# Design review: a minibinder against a TerB family protein

The starting design was a 65-residue, three-helix minibinder that lay with its first helix against the target, a TerB family tellurite resistance protein from Bacteroidales. Nothing was measured: every structure and outcome here was computed.

Target: MNGKLSYSNEDDKCYGATGMAIGLMVFNGEDMLDSMNLDANPGAIMDMRDMFYFNGNPGLSAKSAWQRIKANYGLTVAMLISNVMCRSMVLDRSSVSAEMRQRIYEVVAEEGRESCGLDDDEISRIFNQEYTVLFRVFNHTGVHGIVHDFADTFKRRRIMSRLEILEALRALSTL

Starting design: PKGYTKKELIIYNRQKARWIKIIFILQSDSEEGLAKIEKLVKEIMESDDTAEILAKIQAVADAFK

Computed backbone of the complex, before any changes:
Amino acid sequence: MNGKLSYSNEDDKCYGATGMAIGLMVFNGEDMLDSMNLDANPGAIMDMRDMFYFNGNPGLSAKSAWQRIKANYGLTVAMLISNVMCRSMVLDRSSVSAEMRQRIYEVVAEEGRESCGLDDDEISRIFNQEYTVLFRVFNHTGVHGIVHDFADTFKRRRIMSRLEILEALRALSTL
Amino acid sequence: PKGYTKKELIIYNRQKARWIKIIFILQSDSEEGLAKIEKLVKEIMESDDTAEILAKIQAVADAFK
Repeated sequence: MNGKLSYSNEDDKCYGATGMAIGLMVFNGEDMLDSMNLDANPGAIMDMRDMFYFNGNPGLSAKSAWQRIKANYGLTVAMLISNVMCRSMVLDRSSVSAEMRQRIYEVVAEEGRESCGLDDDEISRIFNQEYTVLFRVFNHTGVHGIVHDFADTFKRRRIMSRLEILEALRALSTL
Repeated sequence: PKGYTKKELIIYNRQKARWIKIIFILQSDSEEGLAKIEKLVKEIMESDDTAEILAKIQAVADAFK
């Protein structure tokens, strides 16, 4: 990843989006995913369902809305970590540098404080717990095979529906 | 999205703008671009005017061009 978060090429985009889809599945957020389009603007490659933005059903109580905001934040953190891990550990076959880990943390911590009202202890705990889980996932040889197969399919199809994505990632549950 | 109140649509648009900001970092290393996106997102977070929010969402989306 040459020390930067931004995408350098099509493979970087493809593996980044693949990583985000896996991160959603690892944390049981797959219901939030709508579709993937490799030819979309990089900010639009991963398209999320409306429920991702509403944090649940309309009319939720204040307590329920807060719990949903925290869960959405957790999924957002997982997706960004997974994006970077998939690009670094699977595509580039390299470790995520301490500098890159810190950069990810800074991005999500700002959003946790500004948008979610989380304190630094909560943000750090969420980030570190998810980072540990996702590191084990993306370090797994079986996951590398699933990623490469998914990436090849995604590059061929360009646009994948929710059902196509979930079917292509079904093998994750066997690991 | 249909069936949601004005207040719920404001929350929806605020979280969508936040998501767009987070993934803008994957688009570009531009510090000027990020500062512009951050300003637009803060204005969205502080607004309760649906028309203003929608116009700023479009402006955030246009920044990816």

Residues belong to the binder unless labelled as the target's. W19, midway along helix 1, sat among target M48, F52, Y53, T76 and M79. On one side, Y4 and Y12 met target F54; on the other, I22, I25 and L26 covered a largely hydrophobic patch including target L5, Y7, L80 and V107.

1. The first round combined K21S, L26M and D29I. K21 had grazed target E111, L26 had touched target L5, Y7 and N83, and D29 had hydrogen-bonded to target S6. The variant was predicted to bind far less tightly than the start. It could not be placed reliably, and no single mutation could be blamed.

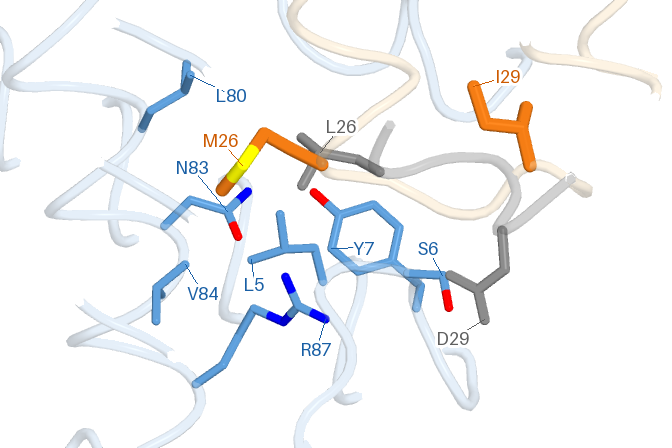
L26M and D29I near target L5, S6, Y7 and N83, with old side chains gray, new ones orange and target residues blue. The close-ups each come from a single predicted structure, whose polar contacts are dashed; only those that persist from model to model count as bonds in the text.

2. D29A removed the loop carboxylate that hydrogen-bonded to target S6. Modelled binding strength was lower than for the start. The pose was uncertain, but losing that bond was a plausible cause.

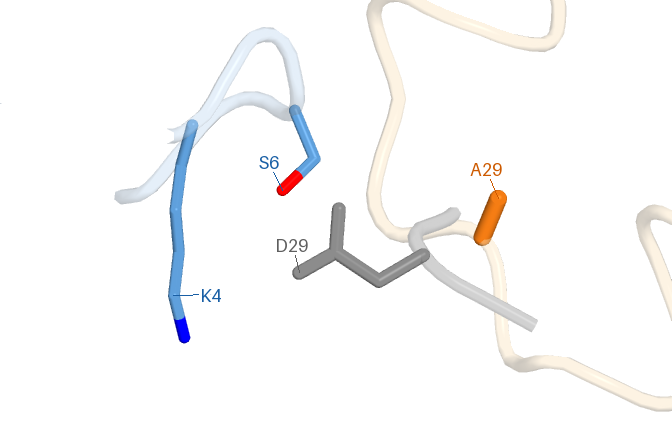
D29A beside target K4 and S6.

3. Y12F took the hydroxyl off a helix 1 residue that hydrogen-bonded to target D50 and lay against target Y53 and F54. The computed complex bound less tightly than the starting one. No dependable geometry emerged; since the ring remained, the hydroxyl probably mattered.

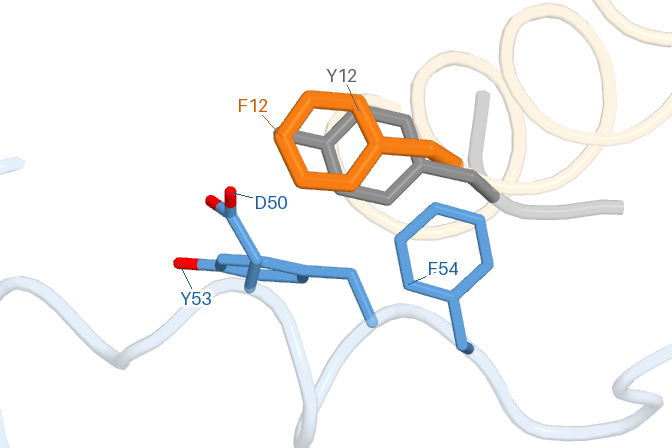
Y12F beside target D50, Y53 and F54.

4. D29E lengthened the side chain bonded to target S6 while keeping its charge. Against the start, it was predicted to lose on binding. Its contacts were unresolved, but together with D29A it suggested that aspartate's reach mattered and charge alone was insufficient.

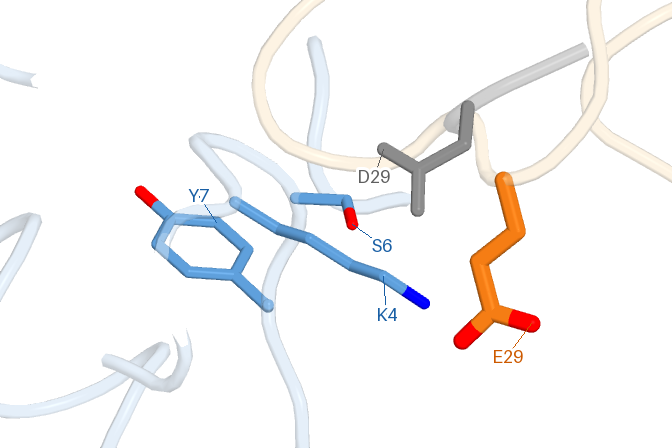
D29E near target K4, S6 and Y7.

5. P1N, E8G and L26N came together. P1 had touched target D50 and F54, E8 target P58, and L26 target L5, Y7 and N83. Predicted binding trailed the start's by a wide margin, with no trustworthy pose. Glycine may have loosened the helix, or asparagine may have suited the hydrophobic patch poorly.

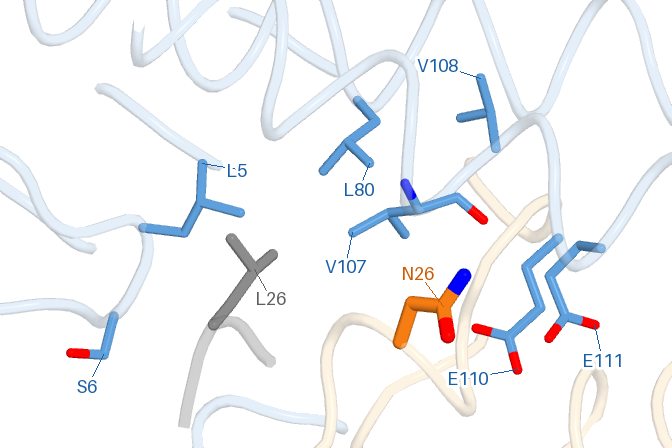
L26N, laid onto the earlier design's pose, near target L5, L80 and V107.

6. Y4L replaced the ring that met target F54 from the N-terminal loop. The prediction was probably looser binding than the start's. Leucine's placement was unclear, though it may have covered target F54 less well than a flat ring.

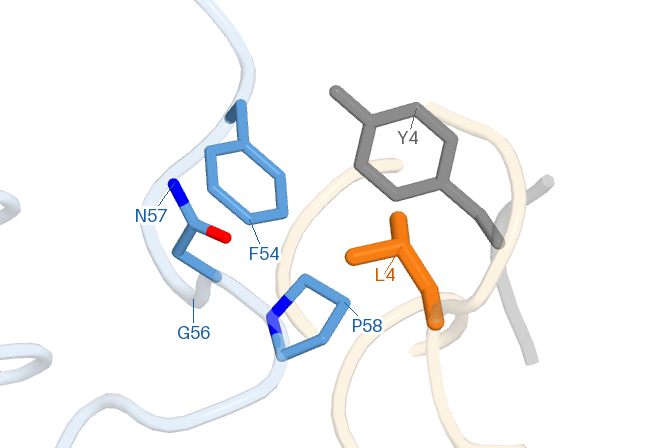
Y4L near target F54 and P58.

7. E8Q, Q15R and W19H altered helix 1, where E8 met target P58, Q15 hydrogen-bonded to target N55, and W19 occupied the pocket around target F52. This binder was expected to bind much less tightly than the start. It found no convincing pose. Polar histidine in a hydrophobic pocket was one suspect, but was not tested alone.

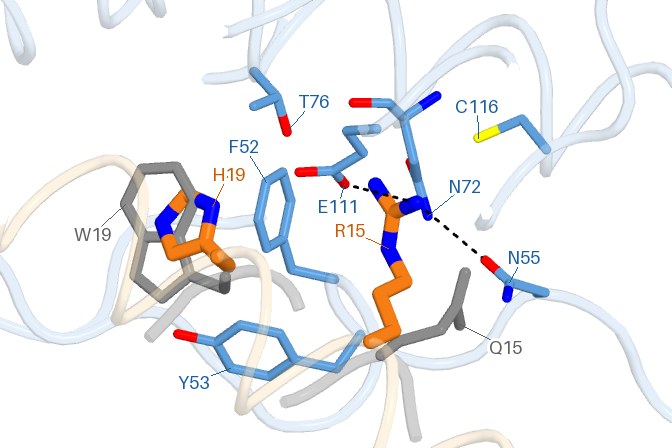
W19H and Q15R near target F52, Y53, N55 and T76.

8. I20L changed a helix 1 residue with no lasting target contact. Computed binding strength was higher than for the start, making this the best design so far. L20 only brushed target G43, and F64 lost touch with target N41, so contacts did not explain the gain. Leucine's greater preference for helices may have helped.

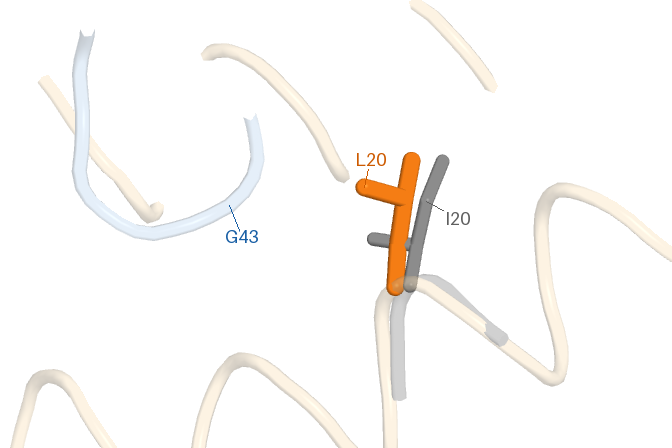
I20L beside target G43.

9. E8T, I11M and D29L were added to the I20L design. There, E8 grazed target F54 and N57, I11 grazed target Y53, and D29 had a salt bridge to target K4 and a hydrogen bond to target S6. The modelled complex bound far less tightly than the best design so far. Its arrangement was uncertain, though leucine could make neither of D29's polar interactions.

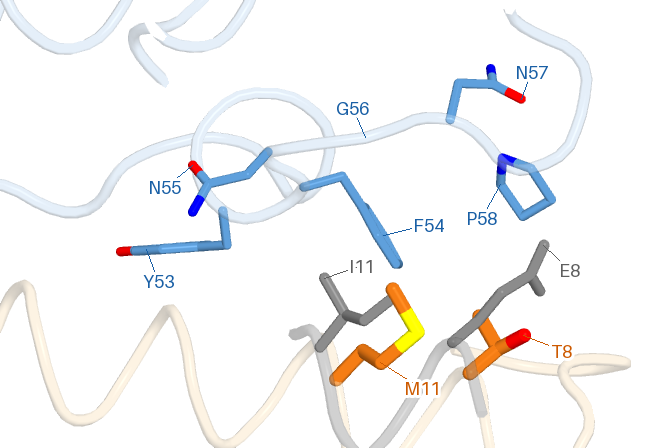
E8T and I11M near target Y53, F54 and N57.

10. I11A trimmed the helix 1 side chain that skimmed target Y53. It was predicted to beat the best design so far on binding, and was kept alongside I20L. A11 touched target L60 and made a backbone hydrogen bond with target N57, while E8 also reached target L60. The smaller residue probably let that target loop approach.

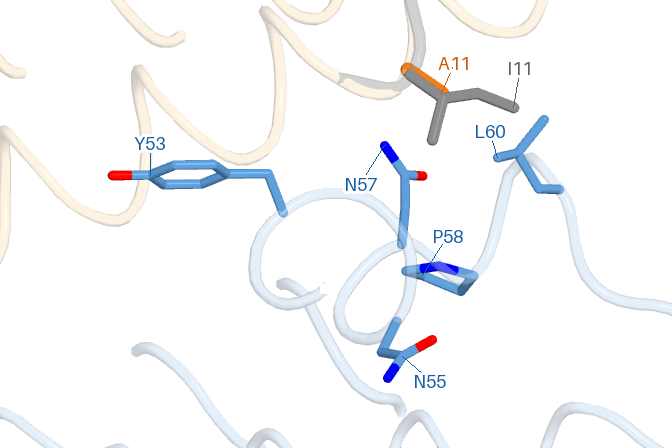
I11A near target Y53, N57 and L60.

11. K21R, I23N and Q27M changed the later turns of helix 1. K21 had brushed target E110, while I23 and Q27 had rested on target G43 and P42 respectively. Predicted binding surpassed that of the best design so far, and all three were carried forward. The pose shifted and A11 lost its new contacts. R21 touched target E110 and hydrogen-bonded to the backbone of target V107, N23 met target A44, and M27 met target Y7. Arginine's reach and methionine's hydrophobicity may both have contributed.

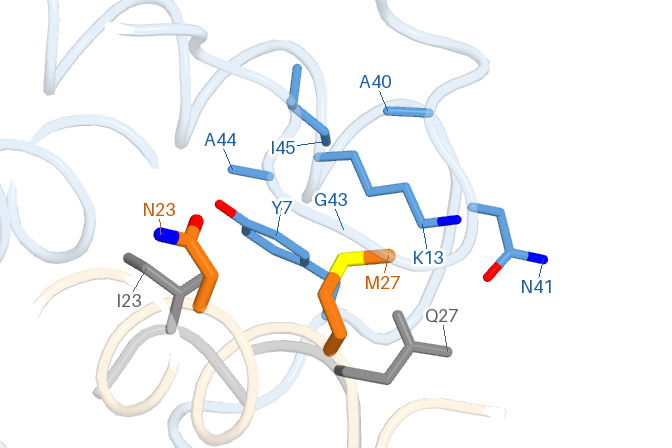
Q27M and I23N near target Y7, G43 and A44.

12. W19Q replaced the ring system lodged among target M20, M48, F52, Y53 and M79. The variant was modelled as probably looser than the best design so far. Q19 made only glancing contacts there, suggesting that a smaller, polar side chain left the pocket underfilled.

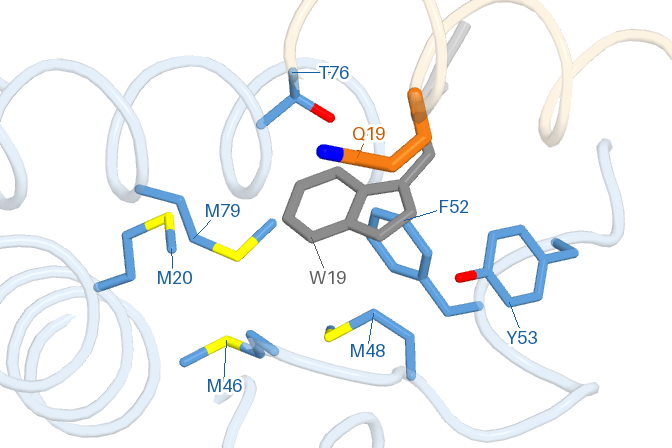
W19Q among target M20, M48, F52, Y53 and M79.

13. I25A shortened the helix 1 residue lying on target L5 and V107. This binder was predicted to bind far less tightly than the best design so far. A25 scarcely reached target R103 and V107, and R21 lost its hydrogen bond to target V107. Lost hydrophobic packing apparently outweighed new contacts, including a salt bridge from R21 to target E111.

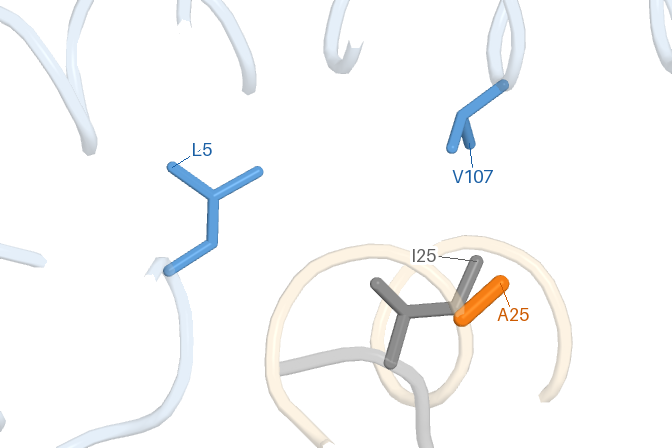
I25A beside target L5 and V107.

14. E8D, K16W and M27E changed residues touching target P58, Y53 and Y7 respectively. Computed binding strength was much lower than for the best design so far. All three kept those partners, so contacts explained little. Placing a charge against target Y7 may have been costly.

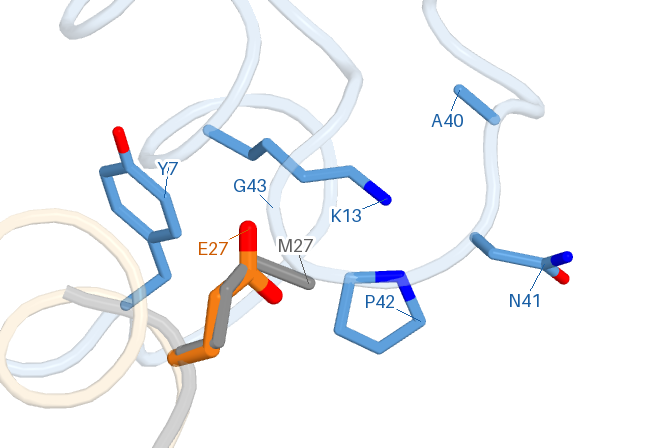
M27E near target Y7 and P42.

15. E8I, N23I and D29Y followed. E8 had touched target P58, N23 had touched target A44, and D29 had paired with target K4. The predicted complex bound far less tightly than the best design so far and had no well-defined pose. The result echoed the other D29 replacements without isolating that position.

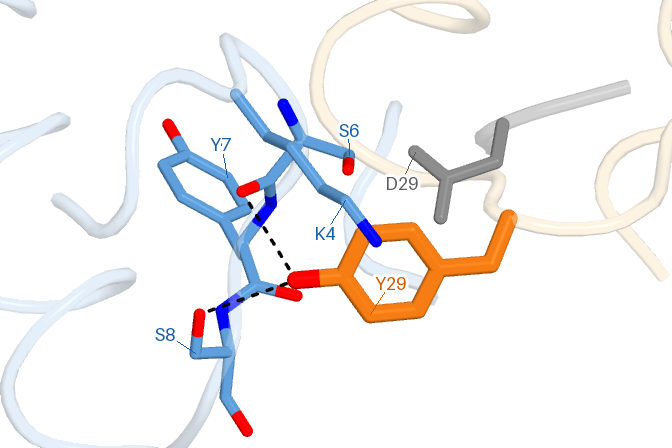
D29Y near target K4, S6 and Y7.

16. F64R put a charge on helix 3, where the ring had covered target P42 and G43. Against the best design so far, it was expected to lose on binding. R64 retained only target P42, probably because arginine suited that small nonpolar surface less well.

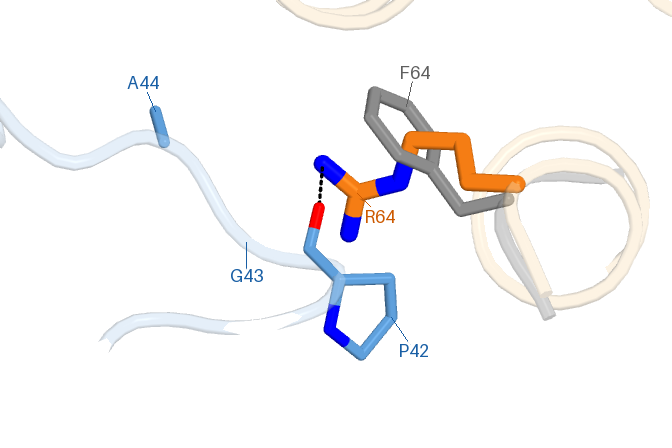
F64R beside target P42, G43 and A44.

17. E8Q, R21M and E46K were combined. E8 had met target P58 and R21 target V107 and E110, while E46, on helix 2, had no steady partner. Modelled binding trailed that of the best design so far. Q8 merely skimmed the loop around target P58, and neither M21 nor K46 held a contact. Losing arginine beside the target's glutamates was one possible cause.

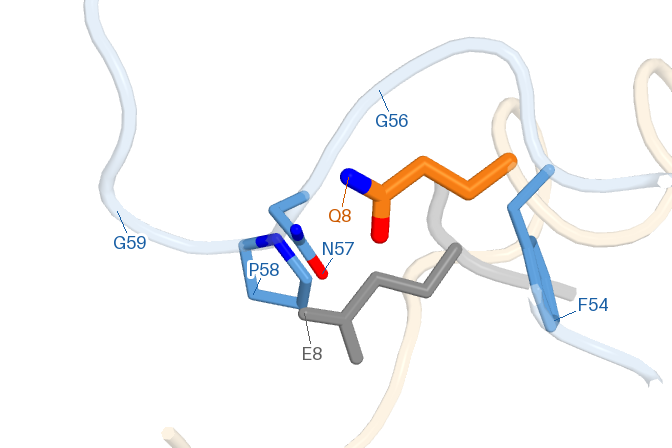
E8Q near target F54, N57 and P58.

18. W19F, M27F and I44A came together. W19 had filled the pocket around target F52, M27 had touched target Y7, and I44, on helix 2, had no regular target contact. The variant was predicted to be probably tighter than the best design so far, and all three were kept. In a shifted pose, F19 held most of the pocket. F27 lay against target L5, Y7, L80, N83 and V84, with a backbone hydrogen bond to target Y7, and R21 formed salt bridges with target E110 and E111. F27's broader packing was a plausible contributor, although no mutation was tested separately.

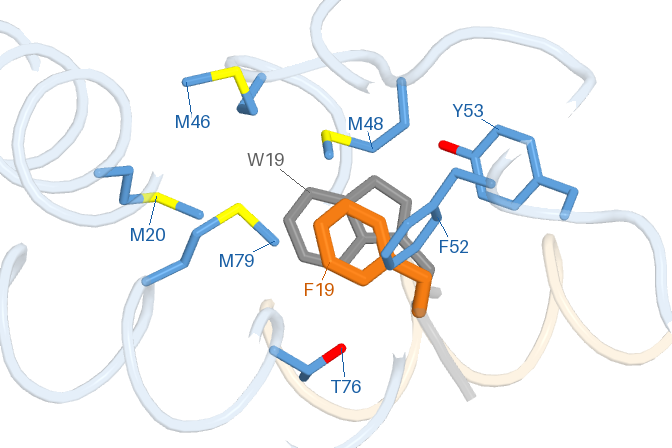
W19F among target M48, F52, Y53, T76 and M79.

The round 18 design was the best overall, with predicted binding far better than the start's. It carried I11A, W19F, I20L, K21R, I23N, Q27F and I44A.

Final design: PKGYTKKELIAYNRQKARFLRINFILFSDSEEGLAKIEKLVKEAMESDDTAEILAKIQAVADAFK

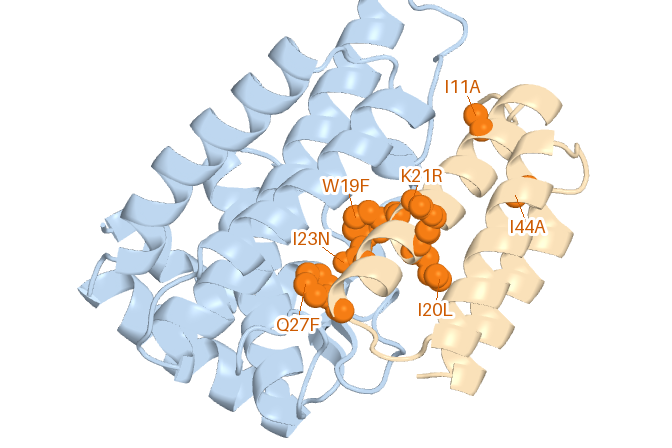
The final complex, with the target pale blue, the binder pale orange and side chains that differ from the start as orange spheres.

The predictions favored an interface carried by helix 1: an aromatic ring at 19 for the pocket around target F52 and M79, and hydrophobic bulk at 22, 25, 26 and 27 for the patch spanning target Y7, L80 and V107. Around that core, single mutations supported tyrosine at 4 and 12, alanine at 11, leucine at 20 and phenylalanine at 64. Arginine at 21, facing target E110 and E111, and phenylalanine at 27 were favored only in combinations.

The predictions disfavored polar residues at 19, shortening I25, removing Y12's hydroxyl and putting arginine at 64. Every variant that replaced D29 also fared worse, although that aspartate showed no steady contact in the final complex.